# Edits to a nanobody directed at a Microbulbifer thioredoxin domain-containing protein

The target is a thioredoxin domain-containing protein from Microbulbifer.

Target sequence: MKITLVKKILADGSPCAKCRDVQQKLEENDQLRFIDQTLIADMRDEQSPGLQLARKYNVERAPFFVVEEEGREPQIYTVYFKLVKDVLQKKAEESKLAS

Starting nanobody, numbered sequentially along the chain: QVQLVESGGGLVQAGGSLRLSCAASGRTSSIAAMGWFRQAQGKEREFVATINLRNGRTYYTNSVKGRFTISRDDATNTVYLQMNSLKPEDTAIYYCAANTLIYADYTPTTTYPDYWGQGTQVTVSS

All structures and outcomes described here are computed predictions rather than measurements.

(1) The mutant S30->L + Y103->V + T111->V + D114->N is predicted to bind far more weakly than the starting design. Before the edits, Y103 in CDR3 hydrogen-bonds to target K7 and rests against target T38 and I40, while the other edited residues only graze the surface. Valine lacks tyrosine's reach and hydroxyl, a plausible cause, but the mutant cannot be placed reliably on the target and no edit is isolated.

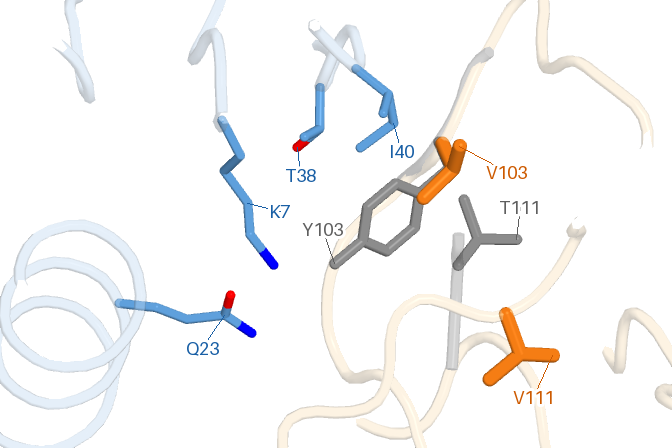
Y103->V and T111->V, with old side chains in gray, new ones in orange, and target K7, Q23, T38 and I40 in blue. Each close-up shows one of several predicted models, with close polar atoms joined by dashes; the text follows the consensus of the predictions, so the two can differ.

(2) With L101->F + Y103->F + T110->I + Y115->S, all in CDR3, predicted association deteriorates sharply, leaving no credible binding mode. L101 originally nestles among target L5, Q23, L32, I35 and T38, whereas T110 and Y115 are peripheral. A rigid ring may fit that largely nonpolar patch poorly, and F103 has no hydroxyl to offer target K7.

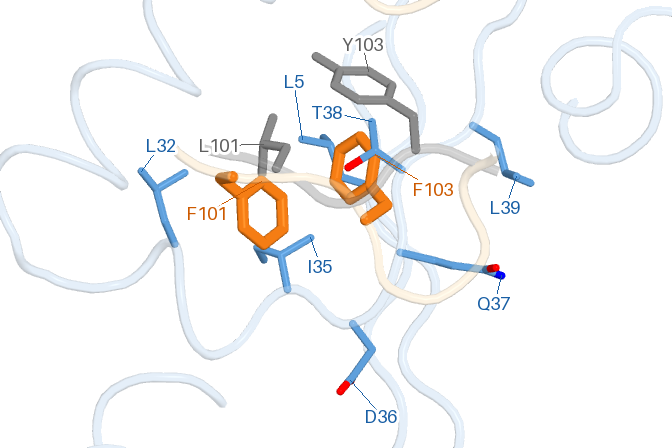
L101->F and Y103->F, overlaid on the earlier pose, with target L5, L32, I35 and T38.

(3) Y115->H ranks as a heavy loss for predicted binding. This CDR3 tyrosine only brushes target E27, yet the histidine mutant has no dependable placement. So light a contact does not explain the result.

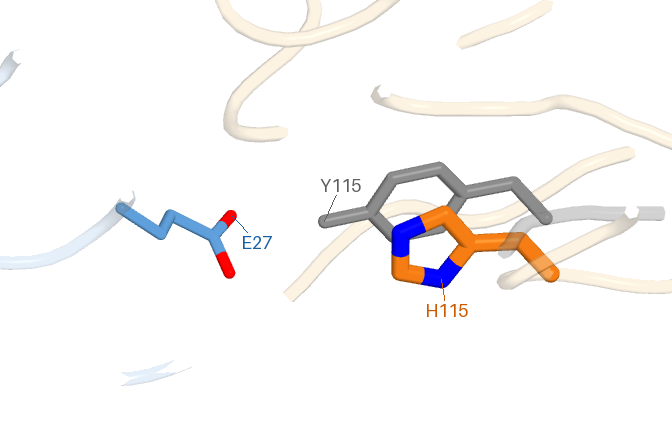
Y115->H beside target E27.

(4) Adding T109->P + T111->A in CDR3 is expected to tighten binding, and this mutant replaces the start as the best design so far. Position 109 moves from grazing target R44 to grazing target I40 and D42, position 111 gives up a faint contact with target I40, and binder A104 loses its backbone hydrogen bond with target T38. Proline may help by stiffening the loop, although neither edit can be credited alone.

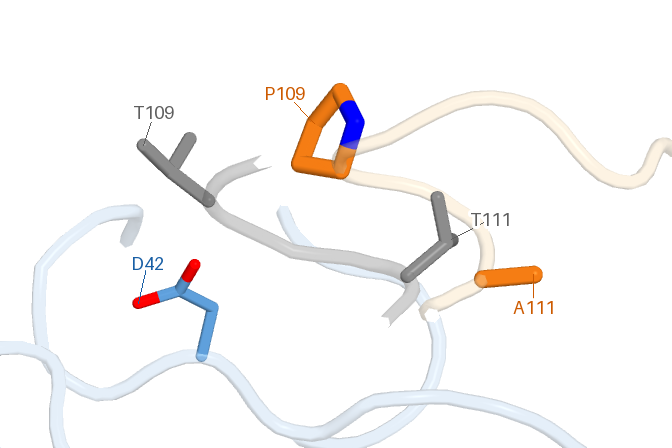
T109->P + T111->A near target D42, with the old binder overlaid on the new pose.

(5) Against the best design so far, L101->S + Y103->V is predicted to give a much weaker binder. No reliable complex emerges. Small, polar serine probably cannot replace leucine against target L5, L32 and I35, and valine would cover less of target T38 and I40 than tyrosine does.

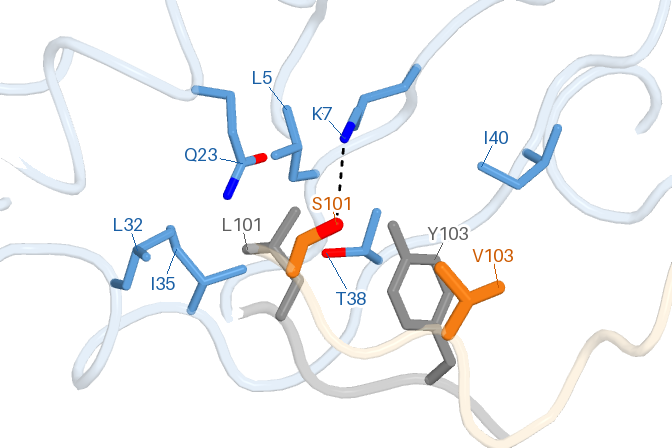
L101->S + Y103->V with target L5, L32, I35, T38 and I40.

(6) With R27->H + T100->K + L101->T + D114->Q, modelled association worsens greatly, and the binder's position becomes uncertain. Beforehand, binder R27 in CDR1 hydrogen-bonds to the backbone of target E27, and binder T100 and D114 hydrogen-bond to target Q23. Disturbing these polar contacts while making position 101 smaller and more polar may remove too much support.

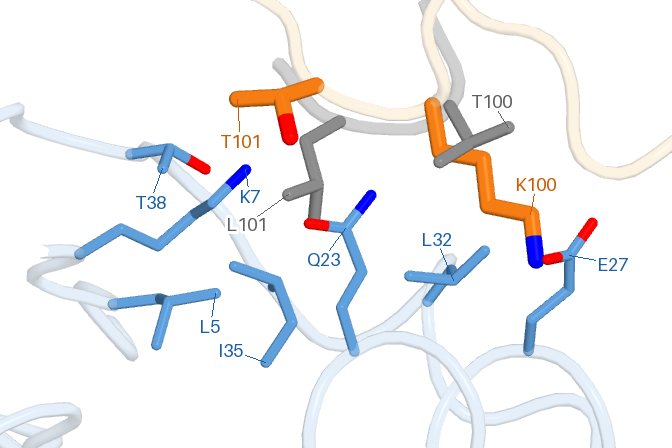
T100->K and L101->T, overlaid on the earlier pose, with target Q23, E27, L32 and I35.

(7) Y106->G counts as a major setback for predicted binding. Y106 in CDR3 has no persistent contact with the target, so lost contacts cannot explain why the mutant lacks a convincing pose. Glycine may make the loop too flexible in this particular sequence.

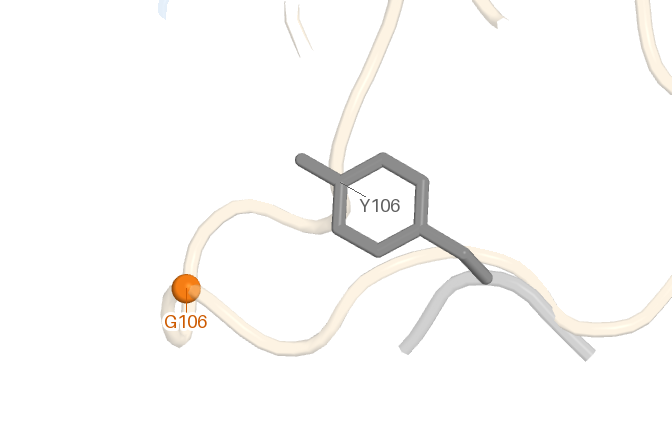
Y106->G, overlaid on the earlier pose, with no target residue close enough to draw.

(8) Introducing S30->K + L101->M + Y103->N + T110->A is expected to weaken binding severely. In the best design so far, S30 in CDR1 hydrogen-bonds to target E27, L101 and Y103 supply packing, and T110 skims target I40. Flexible methionine and short, polar asparagine may reproduce that packing poorly, though the mutant gives no trustworthy complex to inspect.

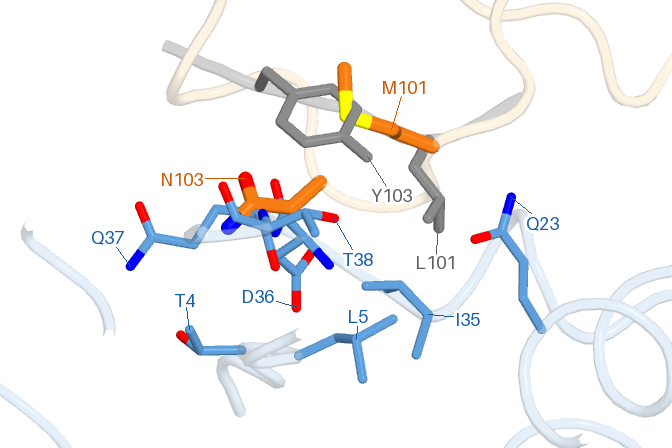
L101->M and Y103->N, overlaid on the earlier pose, with target L5, Q23, I35 and T38.

(9) The mutant S30->T + Y103->F is predicted to bind far more weakly than the best design so far, and its placement is unresolved. Both edits are conservative: threonine adds a methyl group where serine bonds to target E27, and phenylalanine keeps the ring that lies on target T38 and I40. Crowding at position 30 or the missing hydroxyl at 103 could be responsible.

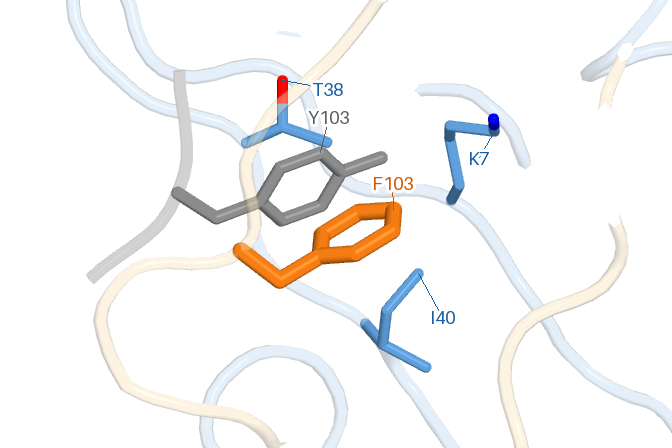
Y103->F with target K7, T38 and I40.

(10) With T107->R, predicted association seems to hold, and the edit is not adopted at this step. Neither side chain at this CDR3 position engages the target steadily, which may be why a larger, charged residue is tolerated.

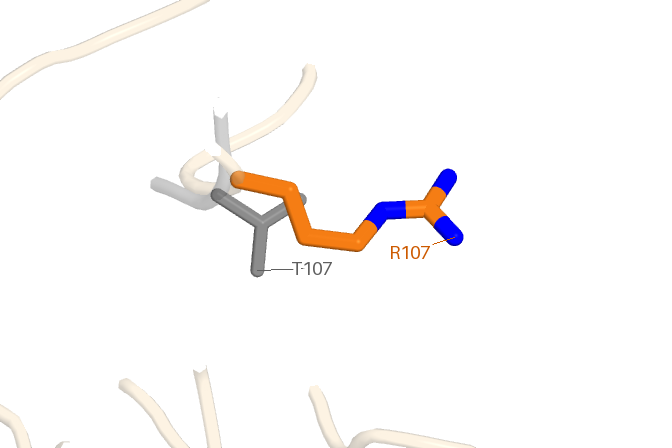
T107->R, with no target residue near enough to show.

(11) T100->F + T110->V amounts to a large loss in predicted binding. Position 100 exchanges its hydrogen bond to target Q23 for packing against the target's helical residues E27 and L32, and V110 settles onto target I40, which threonine only skimmed. Added packing is thus no guarantee of improvement. The ring may be too bulky, or valine may disturb the loop.

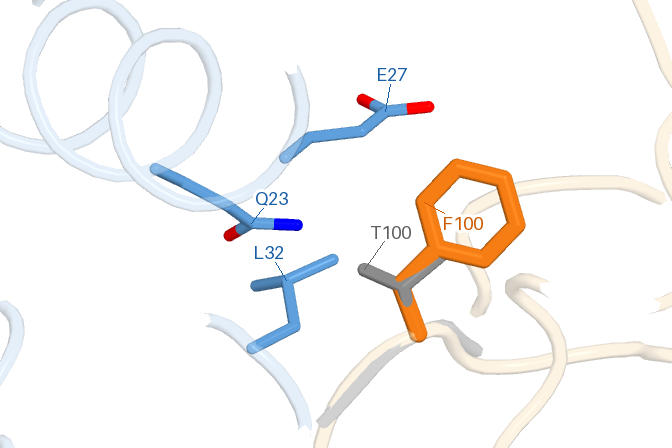
T100->F with target Q23, E27 and L32.

(12) Adding P113->V is expected to make binding much tighter, and this mutant becomes the best design so far. Neither residue at this CDR3 position contacts the target consistently. Elsewhere, binder A104 regains its backbone hydrogen bond with target T38, and binder P109 now lies against target I9 and I40. The benefit appears indirect: releasing proline's backbone constraint may let the loop sit better along the target's strands.

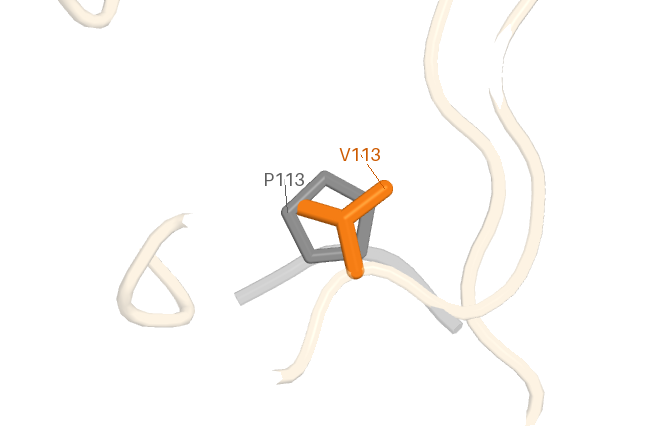
P113->V, with no target residue within drawing range.

(13) The R57->N mutant is predicted to bind about as well as the best design so far, which stays unchanged. This CDR2 position has no lasting target contact before or after the edit, so its positive charge appears dispensable.

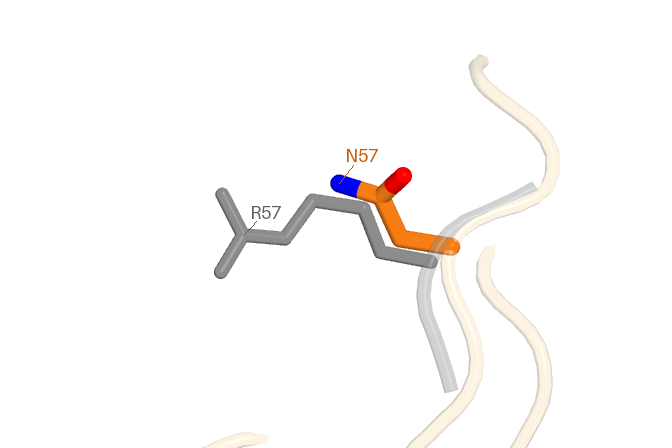
R57->N, with no target residue close enough to appear.

(14) With Y103->D, computed association deteriorates steeply, and no well-defined complex remains. The edit removes the ring that covers target T38 and I40 and the hydroxyl that bonds to target K7. Aspartate could in principle pair with lysine, but it is probably too short and too costly to bury here. This single edit ties the loss directly to position 103.

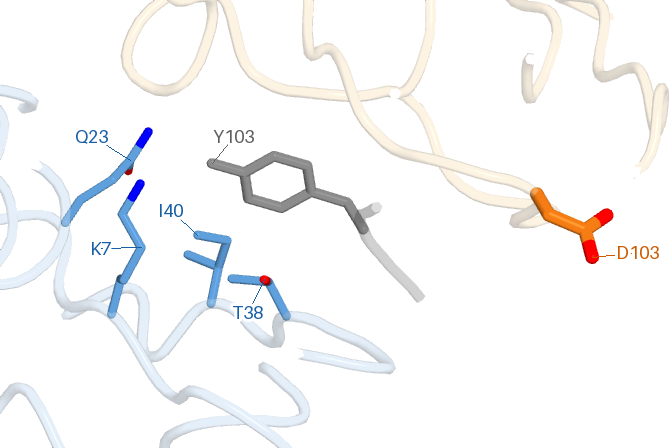
Y103->D, overlaid on the earlier pose, with target K7, Q23, T38 and I40.

(15) L101->V + Y115->P is a strongly unfavorable pair for predicted binding. V101 still meets target Q23 and L32 and picks up T38, but no longer reaches target L5 or I35. P115 loses tyrosine's light touch on target E27, and binder D114 loses its hydrogen bond to target Q23. New contacts from binder S30, Y103 and Y112 to target E27, K7 and R20, respectively, do not compensate. Shallower packing or a proline-distorted backbone could underlie the decline.

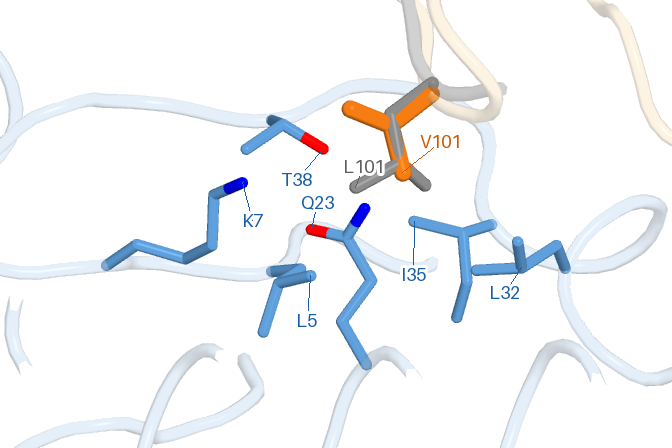
L101->V with target L5, Q23, L32, I35 and T38.

(16) Introducing R57->N + T100->L + Y106->G + T107->R is expected to tighten binding, and all four edits pass into the best design so far. Position 100 gives up its hydrogen bond to target Q23, keeps its contact with target L32 and adds packing against target E27, while binder Y112 gains contact with target C19. The other edited positions still make no steady contact. Leucine may suit this helical surface, but it is not tested alone. Y106->G, very damaging in mutant 7, is tolerated here, which suggests that its effect depends on the surrounding loop.

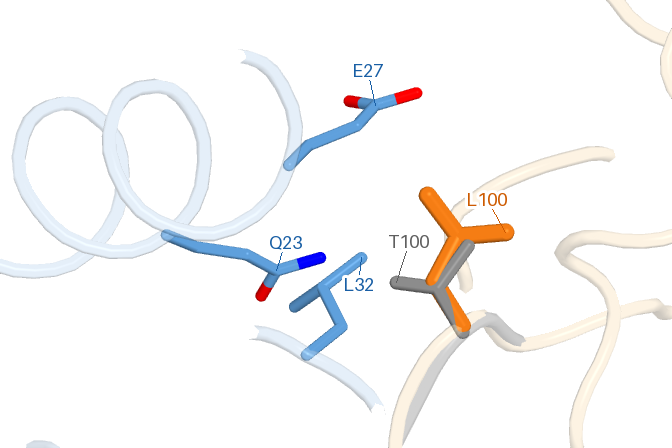
T100->L with target Q23, E27 and L32.

(17) Relative to the best design so far, the L101->F mutant is predicted to be a far weaker binder. Leucine sits against target Q23, L32 and I35, whereas phenylalanine lies on target T38 and I40, and the binder shifts. Binder R54 in CDR2 loses its hydrogen bonds to the backbone of target L32 and I35, and binder I102 its backbone pairing with target T38. A new salt bridge from binder D114 to target K7 does not offset this. The ring probably cannot fit where leucine does.

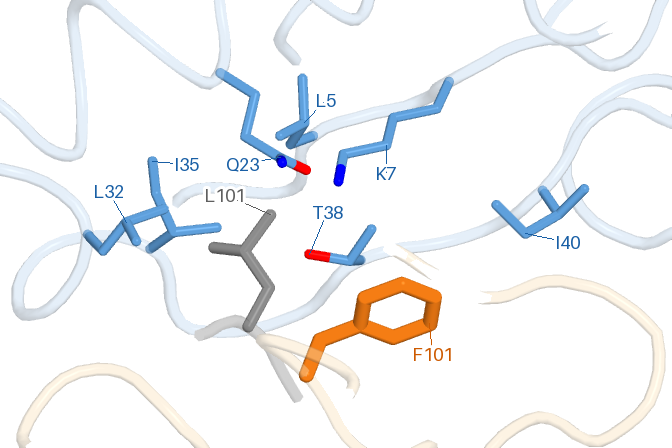
L101->F with target Q23, L32, I35, T38 and I40.

(18) With L101->A + I102->Q + D114->E + Y115->K, predicted association falls greatly. The binder shifts, and A101 meets target T38 and I40 instead of leucine's patch. Binder L100 loses its packing, and binder Y103 its bond to target K7. E114 touches target Q23 without aspartate's hydrogen bond and approaches the like charge of target E27. These changes seem to outweigh the gains, which include a salt bridge from K115 to target E27 and backbone pairing by Q102 that extends from target T38 to I40.

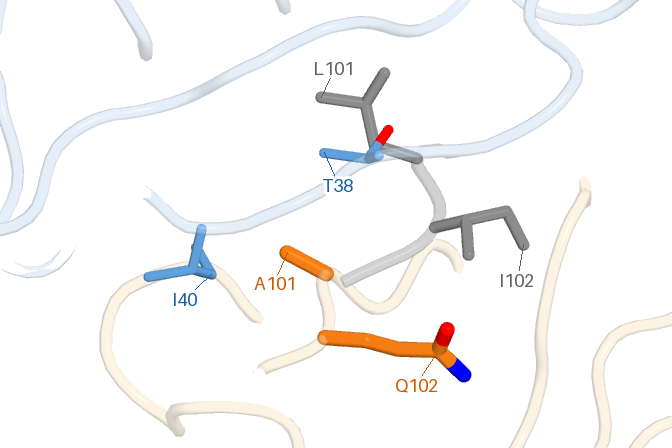
L101->A and I102->Q with target T38 and I40, the old binder overlaid on the new pose.

The best design overall is mutant 16, which carries R57->N + T100->L + Y106->G + T107->R + T109->P + T111->A + P113->V. It is predicted to bind far better than the start, with a confidently modelled interface.

Final sequence: QVQLVESGGGLVQAGGSLRLSCAASGRTSSIAAMGWFRQAQGKEREFVATINLRNGNTYYTNSVKGRFTISRDDATNTVYLQMNSLKPEDTAIYYCAANLLIYADGRPPTAYVDYWGQGTQVTVSS

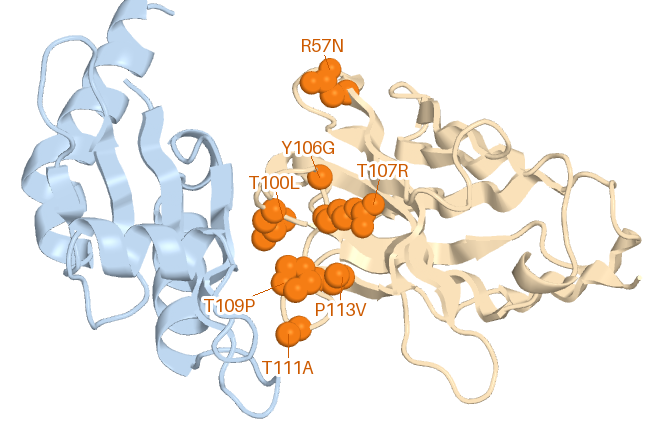
The whole final complex, with the target in pale blue, the binder in pale orange, and side chains that differ from the start as orange spheres.

For this target, the predictions favor a CDR3 that combines nonpolar packing with backbone pairing along a strand. Leucine is preferred at binder position 101, against target Q23, L32 and I35, and tyrosine at 103, covering target T38 and I40 and bonding to target K7. Every mutant altering either fares far worse, although only L101->F and Y103->D are tested alone. Leucine at 100 is compatible with target E27 and L32, and the backbones of binder I102 and A104 pair with target T38.

Around this core, the favored design keeps arginine at 54 to bond to the backbone of target L32 and I35, and aspartate at 114 to bond to target Q23. Binder P109 rests on target I9 and I40, and binder A111 on target P15. The large aromatic Y112 of the binder, never edited, spans target K7, K8, I9, P15, C19 and I40 and bonds to the backbone of target K8 and C16. Valine is preferred to proline at 113, apparently for loop shape.

The predictions argue against a ring at 101, aspartate at 103 and histidine at 115, and, less directly, against small side chains at 101. They also disfavor gaining a salt bridge at the cost of displacing the core contacts.